# Designing a minibinder for a Xanthomonas DUF1203 protein

The target was a DUF1203 domain-containing protein from Xanthomonas.

Target sequence: MASFRCVGLPAAPFAPLFDLDDAQLQARHARRLRADSALGYPCRISLEDAQPGEELLLLHYLHQPAQTPYRAAGPIYVRRHVATAAPAPGEVPDAIVRRLISLRGYDAGDMLIAADVQPGERIATAIACAFADPQVRYLHLHHARQGCFACRVEREPGVGIRDWG

Starting binder: QEVDVSGMSLREVRRHIRTARRFLQMMRAWRAYVLGWAEEEARRAAEGGEGAEQARADAIWLRLQAAQLQQQIDANEDFLRRLEERERELQ

The two are predicted to dock like this:
Amino acid sequence: MASFRCVGLPAAPFAPLFDLDDAQLQARHARRLRADSALGYPCRISLEDAQPGEELLLLHYLHQPAQTPYRAAGPIYVRRHVATAAPAPGEVPDAIVRRLISLRGYDAGDMLIAADVQPGERIATAIACAFADPQVRYLHLHHARQGCFACRVEREPGVGIRDWG
Amino acid sequence: QEVDVSGMSLREVRRHIRTARRFLQMMRAWRAYVLGWAEEEARRAAEGGEGAEQARADAIWLRLQAAQLQQQIDANEDFLRRLEERERELQ
């Protein structure tokens, strides 16, 4: 009965980047932009799409820092002035639910040992199936059509509180 | 990255071949998507108008992202090759 927790990126490492000017951002391979639609800019900190007009950074992010062939980085969006998403155990953010999702399961040595693609509406079931293998230590979710990193998923031990009173 | 395949059993090698192939498929798709996005931004820049300078900068940046994805693909193609060689040794 173990559950899971989707985890947004910490906000603090990105906050100073928003204070840089465009030349400084370009030197760091980052781009400032404003969202021009309601559903095209999923933030990896808040795990929500940005609102139209909202300030974003588009930046190169090393989402898998492993010392394995699966070391991987690529472009992501982050919003200014947002808190790190902390969904409840078993909860999948709506931004993930509305997209086709690629699931990657890694062992304790950061080797890829599980992979699946599911509609976001079914991703909670796919996560549970992947975690049924005790060798799968954690998961990454990616937007399957675009390929971009979306979030990390951790095991959340089920809290078996028996409370009938 | 330097993962030693020589210690893997046949079962382990076969599992890693399957997942490495799926990883490569998704990485190639990601690179293709990023290149397509770069082409769209380059077209927008060439048409001129509002945002053309930004579109040109974005196209350049996206091509750099695609090049970095290719480096990751190359590393994984090498890993897959080593897994396949190890599989042949164990069969």

Every binding outcome here, like every structure, came from prediction rather than measurement.

## Design 1: Arg15Glu/Gln65Asn

This pair of binder changes was predicted to be severely damaging, and no reliable complex emerged. In the starting binder, Arg15 on helix 1 formed a salt bridge with target Asp133 and hydrogen bonds to Gln135 and the Ile113 backbone. Gln65 on helix 2 hydrogen-bonded to target His60. Glutamate could repel Asp133, and the shorter asparagine might not reach His60, but their effects were not separated. The starting binder remained the parent, the best design so far and the basis for the next.

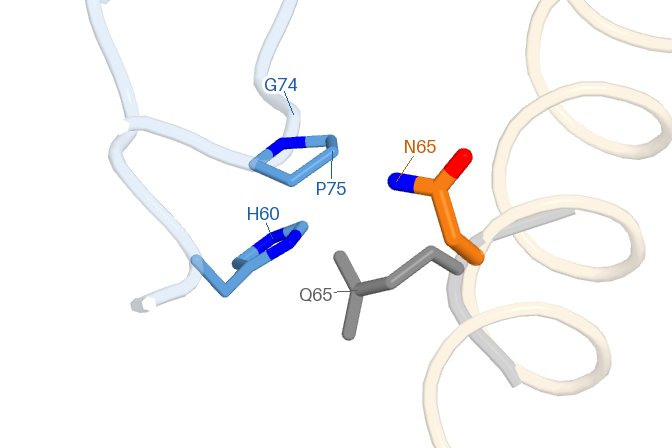
Gln65Asn laid onto the parent's pose, with the old side chain in gray, the new one in orange and target His60, Gly74 and Pro75 in blue. Here and below, any dashes link polar atoms that lie close in one sampled model; a bond that most other predictions lack is treated as absent in the text.

## Design 2: Tyr33Ile/Gln68Lys

Together these changes were predicted to be highly damaging. Tyr33 on helix 1 had rested against target Gln146, which isoleucine only grazed. On helix 2, Lys68 stayed against target His60 but lacked glutamine's hydrogen bond to it. Either loss could have mattered, and contacts around binder Trp30 also shifted.

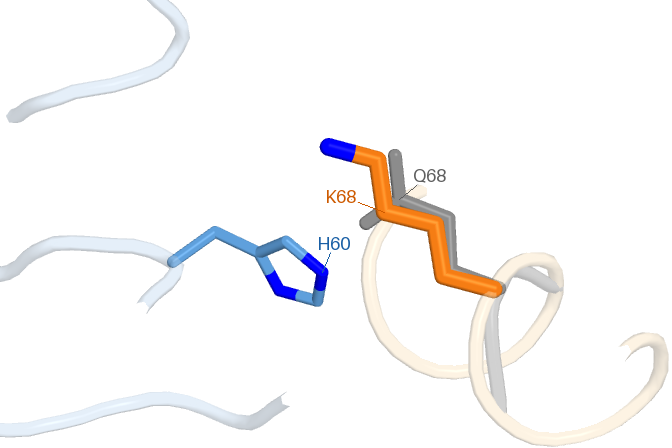
Gln68Lys beside target His60.

## Design 3: Phe23Tyr/Asp58Glu

The pair was predicted to be tolerated but brought no gain, so it was not kept. Tyr23 on helix 1 met target Tyr70, Arg104 and Leu112, just as phenylalanine had. Glu58 on helix 2 preserved the salt bridge to target Arg31. Conserving the aromatic ring and the negative charge probably explained the similar result.

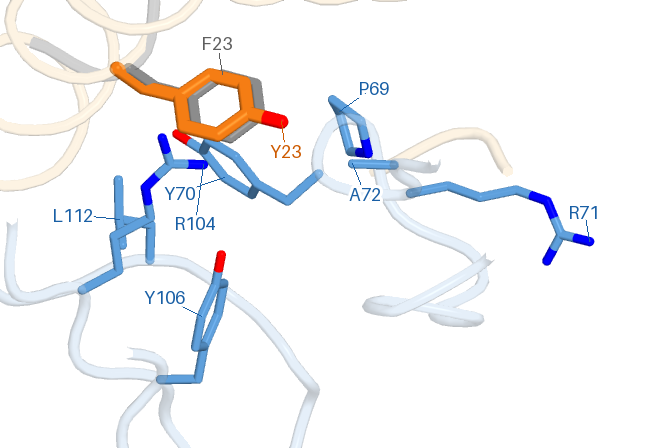
Phe23Tyr among target residues including Tyr70, Arg104 and Leu112.

## Design 4: Val3Ala/Asp58Glu

This combination was predicted to be strongly damaging. Val3, in the binder's N-terminal loop, had touched target Thr68, Pro69 and Met111, and alanine no longer reached Thr68. Since Asp58Glu had been tolerated in design 3, the smaller hydrophobic side chain was the likelier cause. However, Glu58 here touched target Arg31 without forming a salt bridge, so it may have contributed.

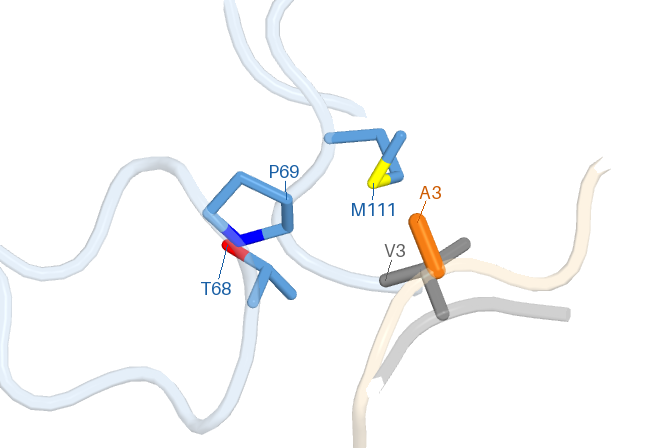
Val3Ala with target Thr68, Pro69 and Met111.

## Design 5: Thr19Ala

Thr19Ala was predicted to be damaging. On helix 1, threonine had hydrogen-bonded to the backbone of target Leu112 and lain against both Leu112 and Ile113. Alanine retained only the Leu112 contact. Threonine seemed to suit this spot because it supplied a hydroxyl and some packing surface in one compact side chain.

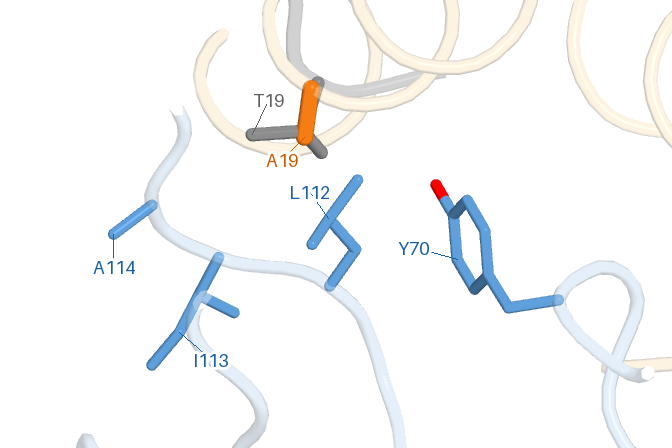
Thr19Ala near target Tyr70, Leu112, Ile113 and Ala114.

## Design 6: Trp30His/Ala57Glu

These changes were predicted to be advantageous, and the design became the parent. Trp30 on helix 1 had spread across target His63, Ala73, Gly74, Pro75, Gly147 and Cys148. The smaller histidine kept the last three, added Gln146 and hydrogen-bonded to its backbone. On helix 2, Ala57 had scarcely reached target Arg31, whereas glutamate formed a salt bridge with it. Either new polar interaction, or both, could have produced the gain.

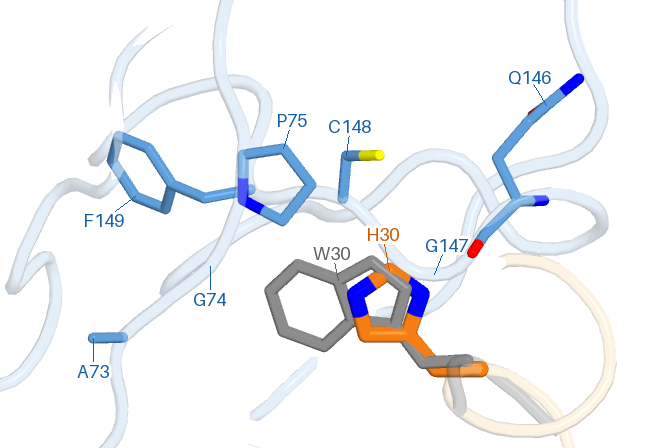
Trp30His with target residues including Pro75, Gln146, Gly147 and Cys148.

## Design 7: Met27Phe

Against the new parent, Met27Phe was predicted to be severely damaging. Methionine on helix 1 had only brushed target Arg104. Phenylalanine pressed against it, but binder Phe23 lost its own contact with Arg104, and binder Trp61 lost target His29. The rigid ring may have crowded an arrangement that already fitted.

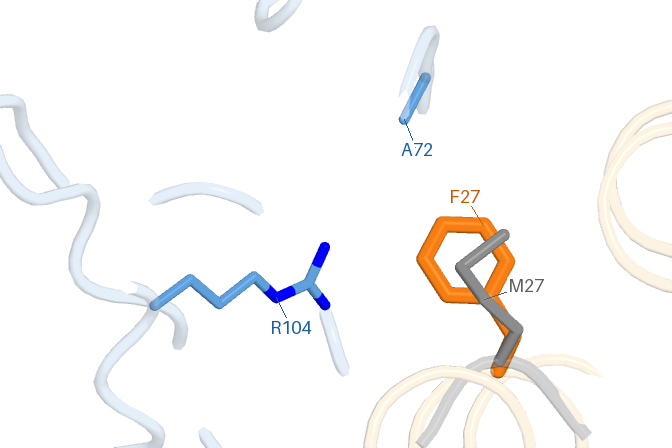
Met27Phe beside target Ala72 and Arg104.

## Design 8: Gln1Asn

Shortening the first residue was predicted to be tolerated, and the parent was retained. Its Gln1 touched target Gln67, while Asn1 touched Pro69 in the same target loop. The binder's tip appeared able to change partners at little cost.

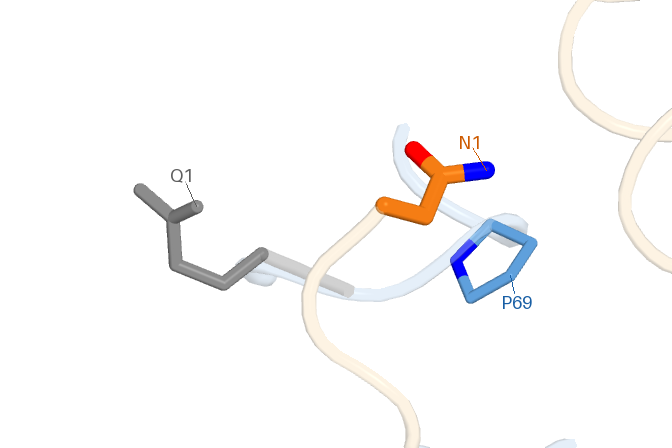
Gln1Asn near target Pro69, with the parent laid onto the new pose.

## Design 9: Arg22Phe

Arg22Phe was predicted to be advantageous and was carried forward. Arginine on helix 1 had touched target Ala115 and hydrogen-bonded to its backbone. Phenylalanine gave up that bond but lay along Ala115, Asp116 and Val117. Covering more of this strand with a flat, hydrophobic ring apparently outweighed the loss, even though binder Arg15 also lost its hydrogen bond to target Gln135.

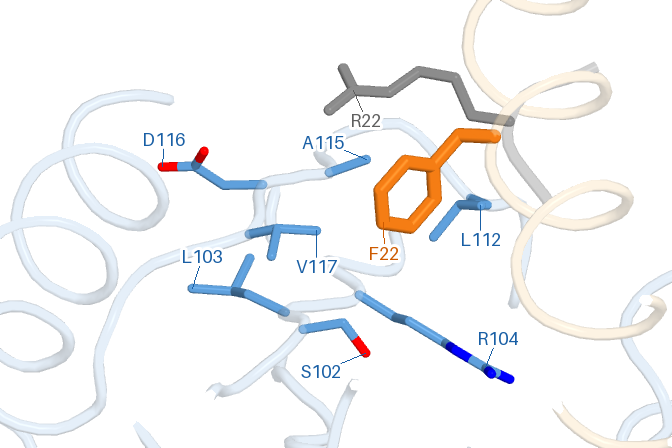
Arg22Phe with target residues including Ala115, Asp116 and Val117.

## Design 10: Arg15Trp/His16Trp

Two tryptophans on helix 1 were predicted to be highly damaging, and the binder could not be placed with confidence. In the parent, Arg15 engaged target Asp133 and the Ile113 backbone, while His16 leaned on target Met111. Tryptophan could not supply the salt bridge, and two adjacent bulky rings may not have fitted. Neither change could be blamed alone.

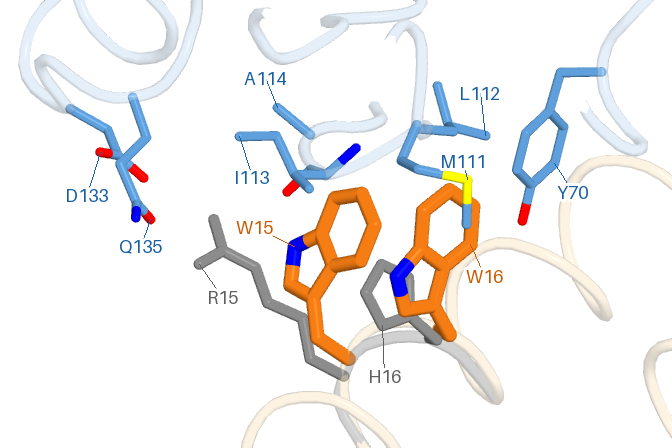
Arg15Trp/His16Trp laid onto the parent's pose, near target residues including Met111, Ile113 and Asp133.

## Design 11: Leu64Glu

This change was predicted to be neutral and was not adopted. Neither leucine nor glutamate at this helix 2 position made a lasting contact with the target, which probably explained why adding a charge mattered so little.

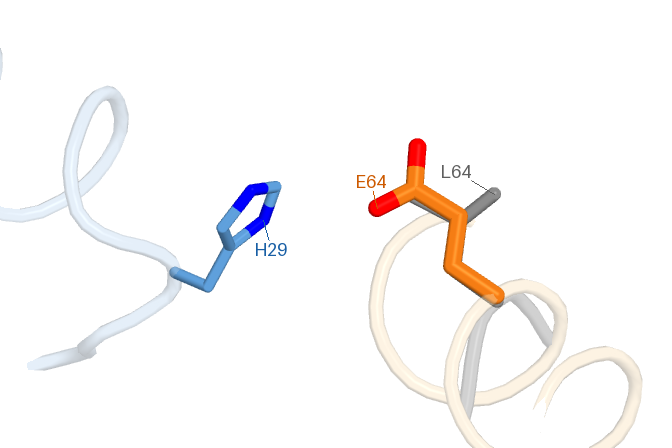
Leu64Glu with target His29.

## Design 12: Met26Glu/Leu64Glu

The two glutamates were predicted to be tolerated, without displacing the parent. Met26 on helix 1 had skimmed target Ser102, Arg104 and Val117. Glu26 gained a hydrogen bond to Ser102 and a salt bridge to Arg104, while Glu64 still had no steady partner. The cost of stripping water from a charged group may have offset the new bonds, as may the loss of packing between binder His30 and target Gln146.

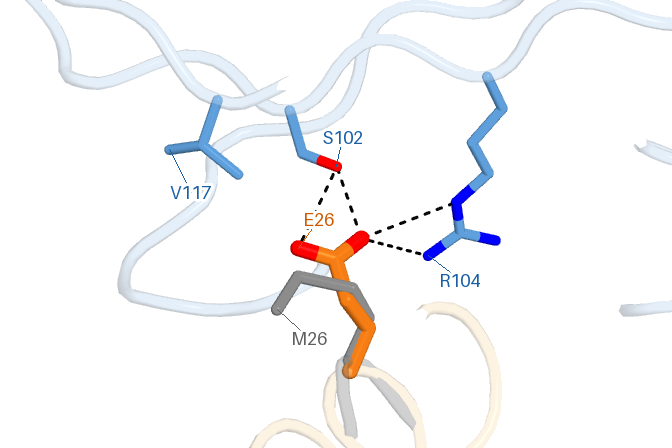
Met26Glu among target Ser102, Arg104 and Val117.

## Design 13: His16Gln/Ala75Arg

The prediction for this pair was severely damaging, with no dependable binding geometry. His16 on helix 1 had rested on target Met111, whereas Ala75 on helix 2 had no steady target contact. Losing a ring against methionine was one possible cause, and adding a long, charged side chain was another.

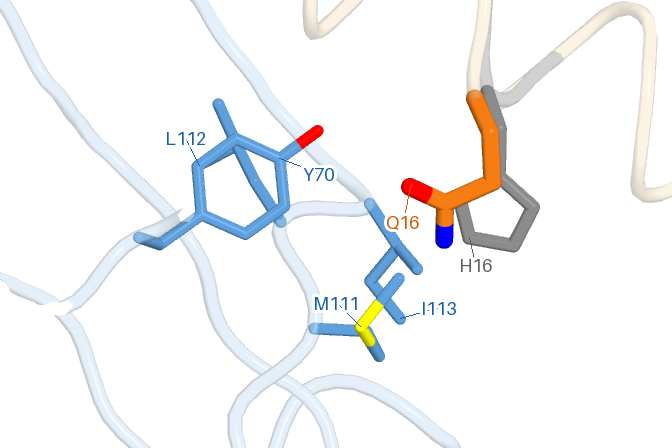
His16Gln laid onto the parent's pose, with target Tyr70, Met111, Leu112 and Ile113.

## Design 14: Gln68Phe

Gln68Phe was predicted to be tolerated and was not kept. Glutamine had hydrogen-bonded to target His60; phenylalanine lost that bond but touched both His60 and His29. The ring's packing may have compensated, and the hydrogen bond itself appeared dispensable.

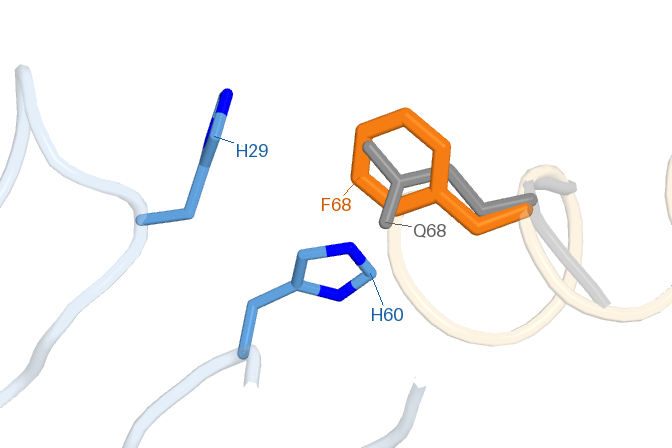
Gln68Phe beside target His29 and His60.

## Design 15: Ala75Arg

On its own, Ala75Arg was predicted to be neutral, leaving the parent in place. Arginine just reached target Arg71, where alanine had made no stable contact. This pointed to His16Gln as the main liability in design 13, although an effect of the combination remained possible.

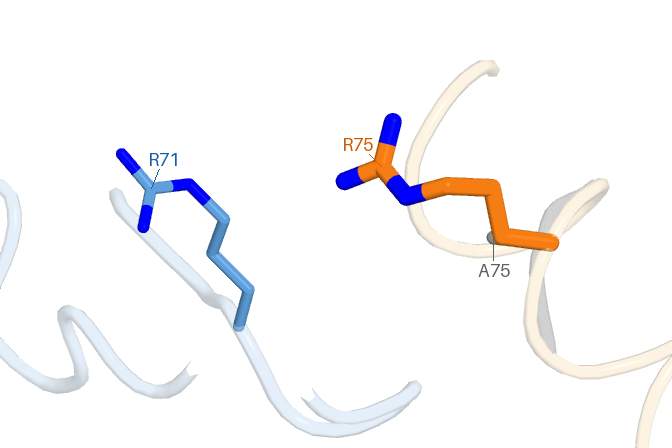
Ala75Arg near target Arg71.

## Design 16: Leu64Glu/Gln68Phe

Combined, these changes were again predicted to be tolerated, and neither was adopted. Glu64 grazed target His29, and Phe68 replaced glutamine's hydrogen bond with packing against target His60 and Ala73. Binder His30 lost its contact with target Pro75. The small exchanges appeared to balance out.

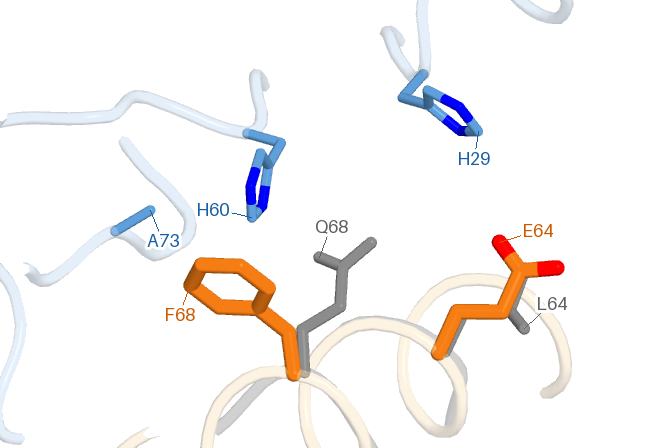
Leu64Glu/Gln68Phe with target His29, His60 and Ala73.

## The resulting binder

Design 9 was the best overall. It carried Arg22Phe/Trp30His/Ala57Glu, a set predicted to be strongly advantageous over the start, and its interface was modelled with confidence.

Final binder: QEVDVSGMSLREVRRHIRTARFFLQMMRAHRAYVLGWAEEEARRAAEGGEGAEQAREDAIWLRLQAAQLQQQIDANEDFLRRLEERERELQ

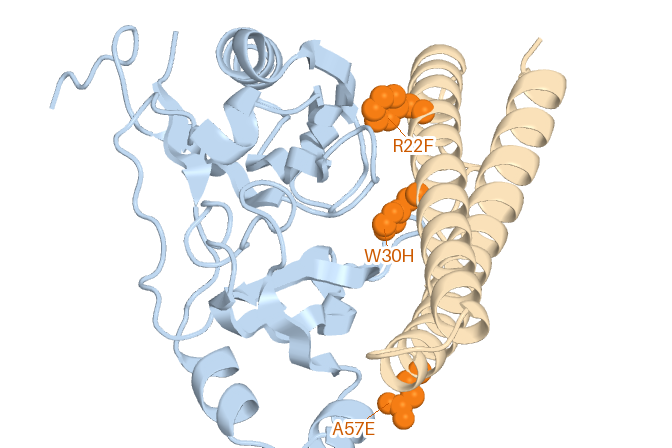
The final complex, with the target in pale blue, the binder in pale orange and the Arg22Phe/Trp30His/Ala57Glu side chains as orange spheres.

## What the predictions favored

On helix 1, the predictions favored aromatic rings at position 22, along target Ala115 to Val117, and at position 23, against target Tyr70, Arg104 and Leu112. They also favored keeping Thr19 for the target Leu112 backbone. Paired changes gave less direct support for Arg15 opposite target Asp133, His16 against Met111 and a hydrogen-bonding histidine at position 30 by Gln146.

On helix 2, the best model placed acidic residues at positions 57 and 58 beside target Arg31, with Gln65 bonded to His60. Position 68 accepted glutamine or phenylalanine, and positions 64 and 75 accepted a charge. Binder Trp37, Trp61, Gln72, Asn76 and Phe79 also lined the interface but were never varied.

The predictions argued against phenylalanine at position 27 and alanine at 19. With less certainty, they also disfavored shrinking Val3, replacing Arg15 or His16, and introducing either change of the Tyr33Ile/Gln68Lys pair. A new contact alone did not ensure better predicted binding, so each addition was best judged alongside what it displaced.